# Reshaping a nanobody against integration host factor subunit alpha

Target, integration host factor subunit alpha: MALTKAEMSEYLFDKLGLSKRDAKELVELFFEEIRRALENGEQVKLSGFGNFDLRDKNQRPGRNPKTGEDIPITARRVVTFRPGQKLKSRVENASPKDE

Starting nanobody: EVQLLESGGGLVQAGDSLRLSCAASGRIFSISIMGWFRQAPGKEREFVAAIMGLSGLTYYADSVKGRFTISRDNAKNTVYLQMNSLKPEDTAIYYCAAIIFHFDPDGEVRPISVYWGQGTQVTVSS

Predicted complex (target, then binder):
């Protein structure tokens, strides 16, 4: 079961006696830490879940579908998730979440 | 398993400085949170400061911001709390903590592991 940011915050509030504000901020910093590690080309393993990887997407031509205006699709870094073997078997029985 | 050992506490006068140390042994994941908490007599334990295990980003409780600085030395597996401009209300037992997030794909368990040191007393007299 994946924990949401809200569930992590609630756990820190309940178990550690943090204020709700402090708990939320620590969870945000934890995810920022994961993001920075991935941006530096490191893999981040979460026990039992798999790996987060970063992939760079290059800028390419694009178009606003509502206006027809040419708007380049900007280069960006996206996170991809490769489930581990244990998580793969569970996903077959549940809807995966994108993004 | 993680073991934490605090040191550096003592009796000081208001306005003085102290540096606490927390030596960690055992396996600590690079993406853990290390932090300091304190508990004054008759009060609940409160958060003081935290530092992220990989990035070194820091976060402070409002009551200590600008006076306390958390830092780490990865080579020594040690976290420090530099406490400046100490006040009598800073008197407490200071605890080092390691907070490790786990994800269990089998489970209904949300396994956040929290490891505590034994604590070190800081007493600030006026």

The site combined a helical face of the target, including Leu12, Leu16, Leu26, Phe30 and Glu33, with loops at its N-terminus and around Leu46. The nanobody met it with all three CDR loops and part of its framework. Residues are numbered sequentially along each chain, not by an antibody scheme.

Every structure and every shift in binding described here was predicted, and none was measured. Each variant was built on and compared with the template, the best design up to that point.

## Met103 and Leu112

With methionine in place of Phe103 and leucine in place of Ile112, both in CDR3, predicted binding was essentially unchanged, and the starting design remained the template. Methionine lost the ring's packing against target Leu3, Met8, Leu46 and Phe49. Leu112 kept target Tyr11 and added Leu12, possibly compensating.

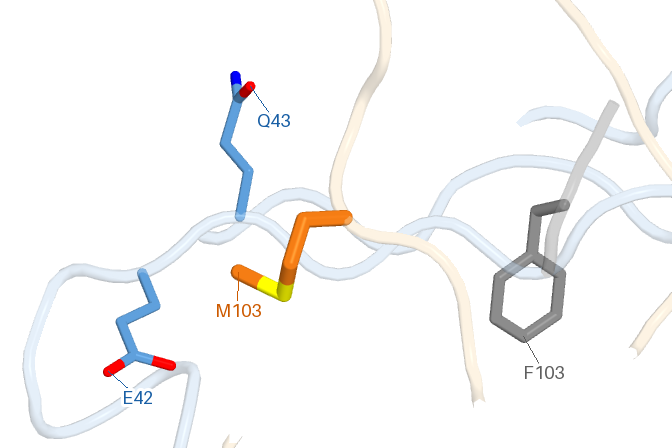
Methionine in place of Phe103 near target Glu42 and Gln43, with the old side chain gray, the new one orange and target residues blue. Only one of the repeated predictions is pictured each time, with dashes for its possible hydrogen bonds; only those that persist from model to model count as bonds in the text.

## Leu103, Asn106 and Gly111

Leucine in place of Phe103, asparagine in place of Asp106 and glycine in place of Pro111 came out ahead in the prediction, and all three entered the template. Leu103 retained only target Leu46, Asn106 gave up a salt bridge to target Lys86, and Gly111 grazed target Leu3. Those contacts hardly explain a gain, though removing proline may have freed CDR3 as the nanobody repositioned.

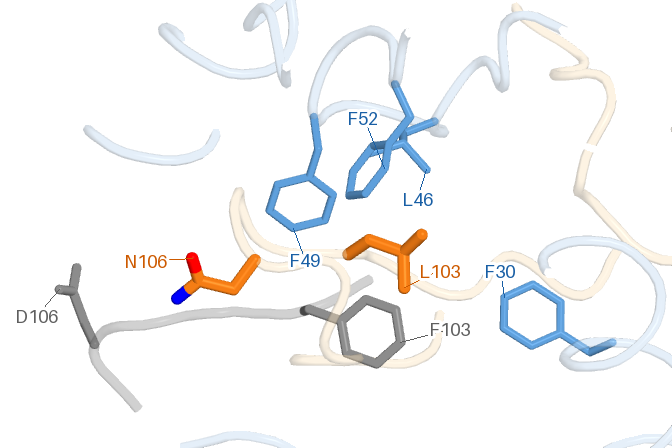
Leu103 and Asn106, with target Phe30, Leu46, Phe49 and Phe52.

## Ser100 and Tyr101

Serine in place of Ile100 and tyrosine in place of Phe101 were predicted to impair binding severely. Position 100 had no stable contact either way, and tyrosine met target Met8 and Phe30 just as phenylalanine had. Burying a hydroxyl among greasy side chains may have been costly, but the contacts left the drop unexplained.

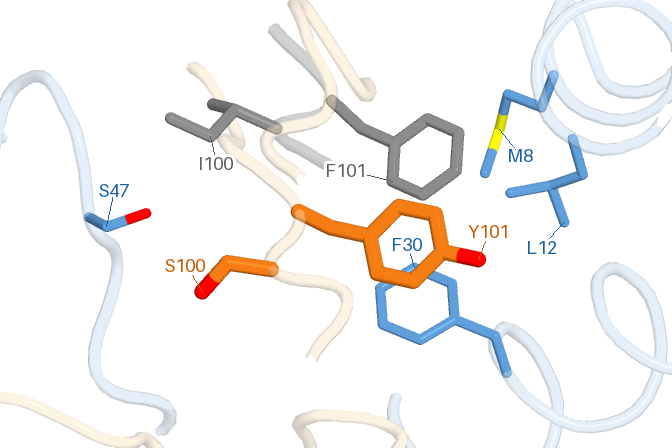
Ser100 and Tyr101, with target Met8, Leu12, Phe30 and Ser47.

## Asp57 and Ile101

A variant with aspartate in place of Leu57 and isoleucine in place of Phe101 scored below the template. In CDR2, Asp57 turned a glancing contact with target Arg36 into a salt bridge. Ile101 held target Phe30 but lost Met8, suggesting that the shorter side chain could not span this hydrophobic patch.

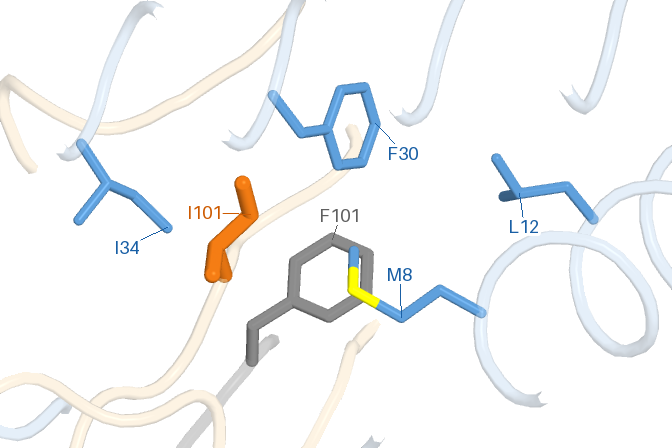
Ile101, with target Met8, Leu12, Phe30 and Ile34.

## Tyr29, Gly54 and Thr112

Tyrosine in place of Phe29, glycine in place of Leu54 and threonine in place of Ile112 came out behind in the prediction. Each shed packing: Tyr29 left target Ser47, Gly54 kept only its backbone hydrogen bond to target Glu33, and Thr112 held target Tyr11 but lost Leu3 and Met8. Any of these losses could have contributed.

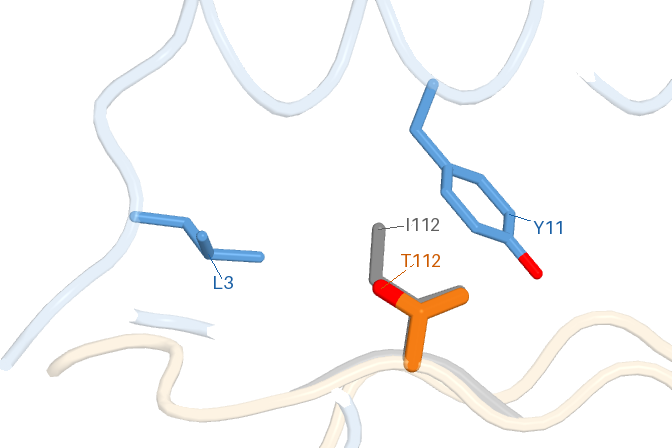
Thr112, with target Leu3 and Tyr11.

## Trp59, Ala111 and Gly115

Predicted binding fell sharply with tryptophan in place of Tyr59, alanine in place of Gly111 and glycine in place of Tyr115. Tryptophan still hydrogen-bonded to target Asp22 but no longer packed against it or Leu29, perhaps fitting the helix less well. Ala111 still only brushed target Leu3. Position 115 had no lasting contact, though glycine there might have loosened CDR3.

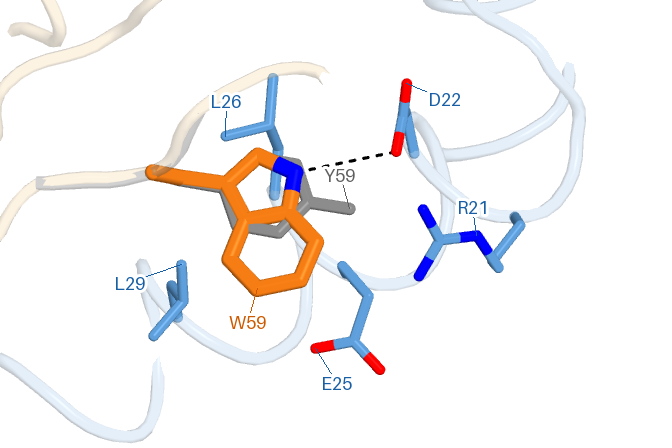
Trp59, with target Asp22, Glu25, Leu26 and Leu29.

## Ser29 and Arg100

Serine in place of Phe29 and arginine in place of Ile100 were predicted to improve binding, and both were carried forward. Position 29, in CDR1, traded packing on target Ser47 for a light touch on Lys45, while Arg100 just reached target Ser47. The nanobody shifted, bringing its Ala50 against target Leu26, so the benefit may have been indirect.

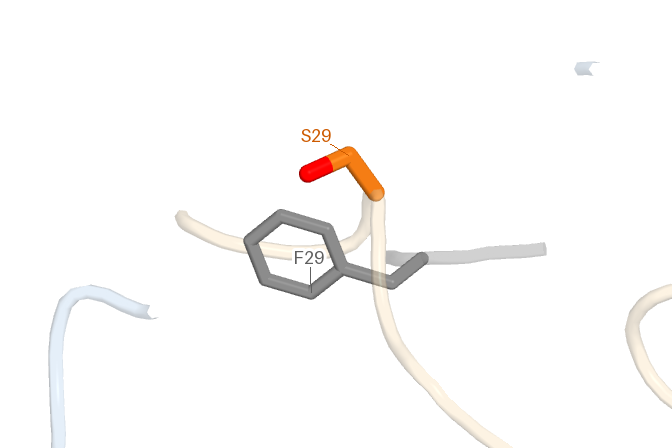
Ser29, with no target residue close enough to be drawn.

## Ile100 and Ile114

Isoleucine in place of both Arg100 and Val114 scored below the new template. Ile114 added target Tyr11 and Lys15 to the existing Leu16 contact, but Ile100 lost touch with the target. As the pose moved, nanobody Ser32 and Met52 left target Phe30, and nanobody Ala50 left target Leu26. Those losses may have outweighed the local gain.

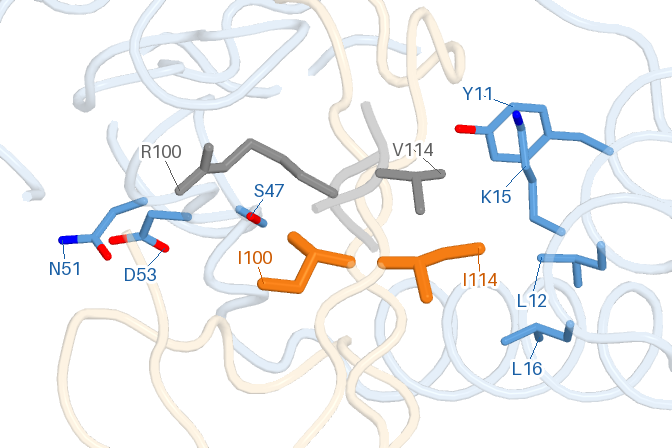
Ile100 and Ile114, with target Tyr11, Lys15, Leu16 and Ser47.

## Lys55 and Met102

Lysine in place of Ser55 and methionine in place of His102 left the prediction about level, so neither was kept. Lys55 exchanged a side-chain hydrogen bond to target Glu33 for packing there and a salt bridge to Glu42. Met102 lost histidine's contact with target Ser47 and its hydrogen bond to the target's Pro61 backbone. Gains and losses may have cancelled.

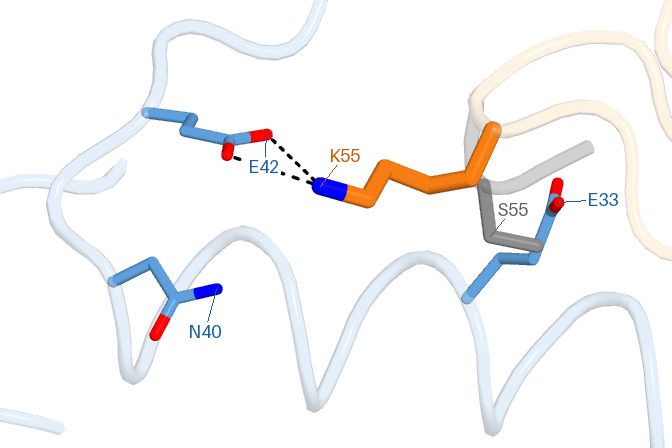
Lys55, with target Glu33, Asn40 and Glu42.

## Arg32 and Val54

With arginine in place of Ser32 and valine in place of Leu54, the design came out far behind in the prediction. Valine preserved leucine's contacts with target Glu33. Arg32, however, lost serine's packing against target Phe30 and only skimmed Glu33, while nanobody Met52 also left that ring. A long, charged side chain probably suited this hydrophobic spot poorly.

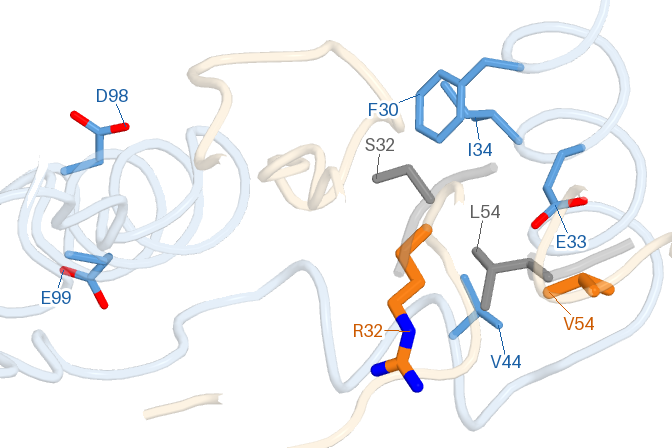
Arg32 and Val54, with target Phe30, Glu33, Ile34 and Val44.

## Ile32 and Pro101

Isoleucine in place of Ser32 and proline in place of Phe101 scored far below the template. Ile32 added target Glu33 and Ile34 to its Phe30 contact, while Pro101 swapped target Met8 for Ile34. Packing on target Leu16 and Leu26 also thinned. Crowding at 32, a backbone constrained by proline, or both may have unsettled the fit.

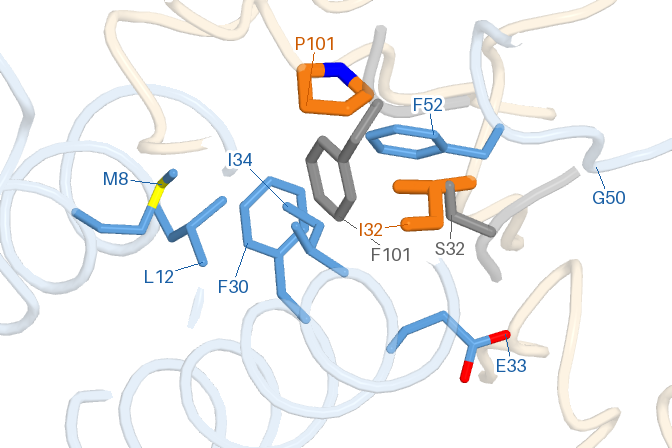
Ile32 and Pro101, with target Met8, Phe30, Glu33 and Ile34.

## Asp30 and Phe33

Aspartate in place of Ser30 and phenylalanine in place of Ile33, both in CDR1, came out ahead in the prediction and joined the template. Like serine, Asp30 only grazed target Lys45 and Ser47. Where isoleucine had scarcely reached target Leu26, Phe33 packed against both Leu12 and Leu26. Nanobody Phe47 gained target Leu26, and nanobody Phe101 gained target Leu12. Fuller hydrophobic packing is a plausible explanation, although neither change was tested alone.

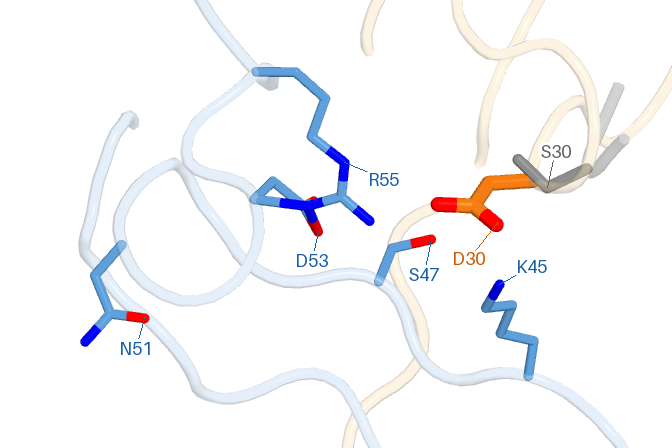
Asp30, with target Lys45, Ser47 and Asn51.

## Phe103 and Ser110

Phenylalanine in place of Leu103 and serine in place of Arg110 made little difference to predicted binding, and the template stood. Phe103 traded target Ile34 for Leu46 and added a backbone hydrogen bond to Phe49. Ser110 reduced arginine's packing on target Met1, Ala2 and Phe49 to faint contacts, perhaps offsetting any gain.

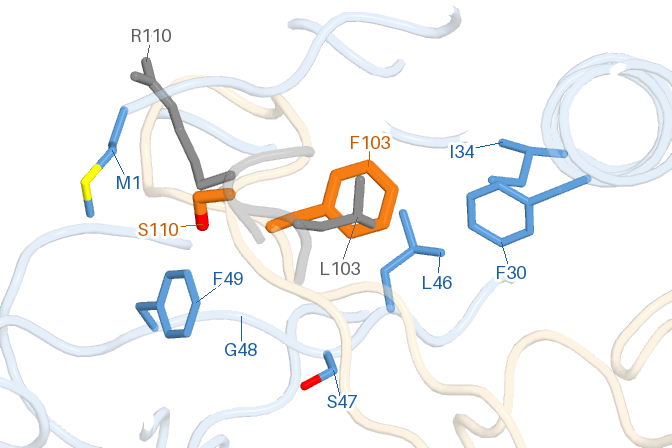
Phe103 and Ser110, with target Met1, Phe30, Leu46 and Phe49.

## Arg105, Asp108 and Pro112

Arginine in place of Pro105, aspartate in place of Glu108 and proline in place of Ile112 were predicted to impair binding greatly. Arg105 left target Leu46, and Asp108 stayed on target Ala2. Pro112 gained a backbone hydrogen bond to target Tyr11 but, like threonine earlier, lost Leu3 and Met8. Reduced hydrophobic cover may have been the cost.

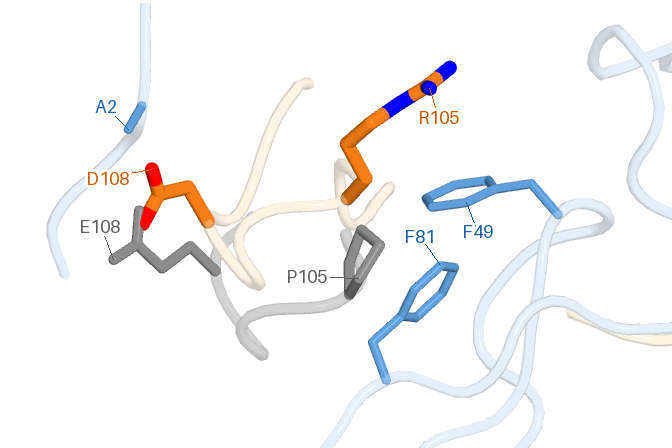
Arg105 and Asp108, with target Ala2, Phe49 and Phe81.

## Gly103 and Ser111

The variant with glycine in place of Leu103 and serine in place of Gly111 scored below the template. Position 111 still only brushed target Leu3. Gly103 kept the backbone hydrogen bond to target Ser47 but had no side chain to cover Phe30 and Ile34, the likelier source of the loss.

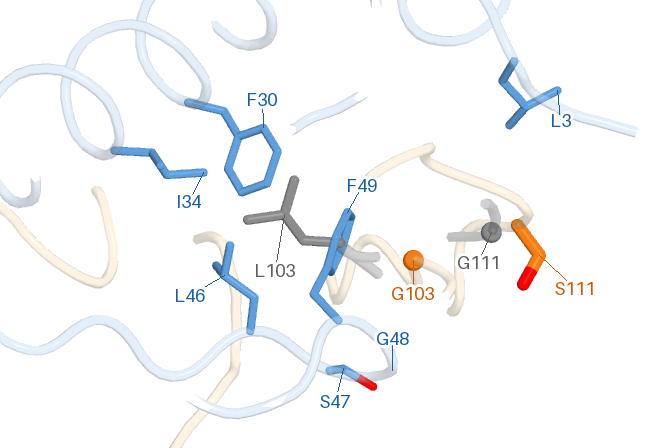
Gly103 and Ser111, with target Leu3, Phe30, Ile34 and Ser47.

## Leu99 and Arg113

Leucine in place of Ile99 and arginine in place of Ser113 came out behind in the prediction. Position 113 made no firm contact before or after. Isoleucine had packed against target Leu16, whereas leucine merely grazed it and Leu12, and nanobody Phe33 lost target Leu12 too. Side-chain branching may matter here as much as hydrophobicity.

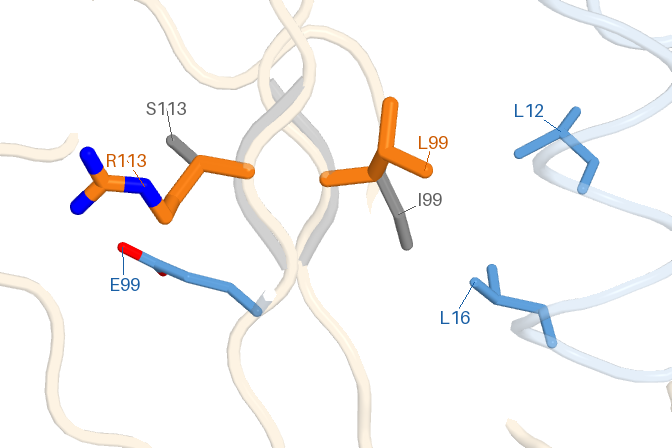
Leu99 and Arg113, with target Leu12 and Leu16.

## Lys111 and Ile114

Predicted binding held roughly steady with lysine in place of Gly111 and isoleucine in place of Val114, and neither was adopted. Lys111 stayed at the fringe of target Leu3, while Ile114 added target Lys15. This tolerance hinted that the earlier setback with Ile114 owed more to losing Arg100, though the templates differed.

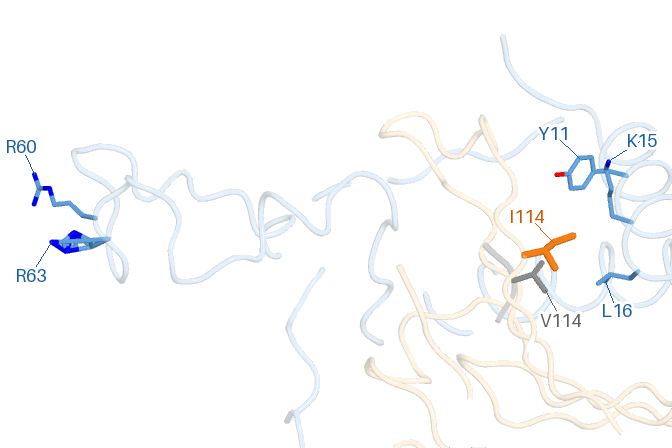
Ile114, with target Tyr11, Lys15 and Leu16.

## Thr55 and Ile105

Threonine in place of Ser55 and isoleucine in place of Pro105 scored about level with the template, which stayed. Threonine preserved the hydrogen bonds to target Glu33 and added packing. Ile105 kept target Leu46 and reached Phe52 and Arg77, but the extra contacts brought no clear predicted benefit.

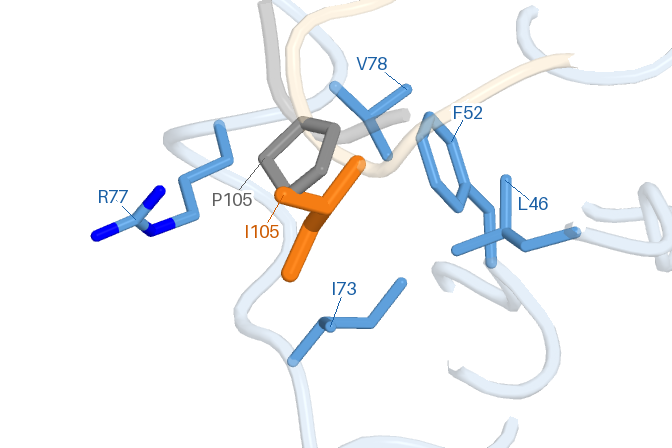
Ile105, with target Leu46, Phe52 and Arg77.

## Trp104 and Ile109

Tryptophan in place of Asp104 and isoleucine in place of Val109 came out far behind in the prediction. Trp104 packed against target Phe49, where aspartate had only skimmed Leu46. Ile109 kept valine's backbone hydrogen bond to target Leu3 and its packing on Met8 and Phe31, adding packing on Leu3. Nanobody Pro105 lost target Leu46, but the contacts did not explain so large a fall.

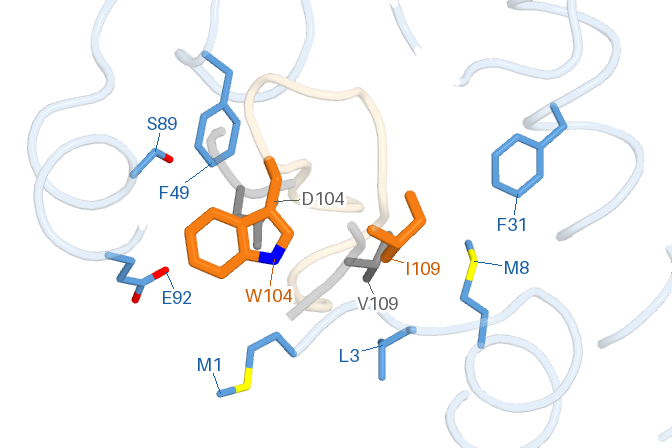
Trp104 and Ile109, with target Leu3, Met8, Phe31 and Phe49.

## What the target wants from a binder

The best design overall was the variant that introduced Asp30 and Phe33, which also carried Ser29, Arg100, Leu103, Asn106 and Gly111. It scored far above the starting nanobody, with a confidently predicted interface.

Final nanobody: EVQLLESGGGLVQAGDSLRLSCAASGRISDISFMGWFRQAPGKEREFVAAIMGLSGLTYYADSVKGRFTISRDNAKNTVYLQMNSLKPEDTAIYYCAAIRFHLDPNGEVRGISVYWGQGTQVTVSS

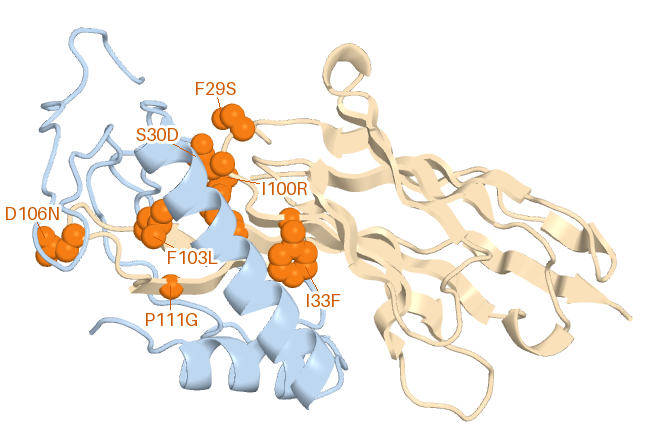
The final complex, with the target pale blue, the nanobody pale orange and side chains that differ from the start as orange spheres.

The predictions favor well-fitted hydrophobic cover of the target's helices. Nanobody Phe33 and Phe101 covered target Met8, Leu12, Leu26 and Phe30 between them, while nanobody Phe37, Ile99, Val114 and Trp116 surrounded target Leu16. In CDR3, leucine or phenylalanine suited position 103, isoleucine suited 112, and Val109 sat against target Met8 and Phe31.

Polar contacts framed this core. Nanobody Leu54 and Ser55 hydrogen-bonded to target Glu33, nanobody Tyr59 to target Asp22, and the CDR3 backbone to target Leu3 and Ser47. Nanobody Asp62 formed a salt bridge with target Arg21.

With the caveat that changes always came in groups, the predictions favor keeping a small residue at nanobody position 32, phenylalanine at 101, tyrosine at 59 and arginine at 100. They argue against stripping the side chain from 103, putting threonine or proline at 112, or enlarging 104 and 109 together. Extra contacts or a new salt bridge were no guarantee of better predicted binding, especially when existing hydrophobic packing was lost.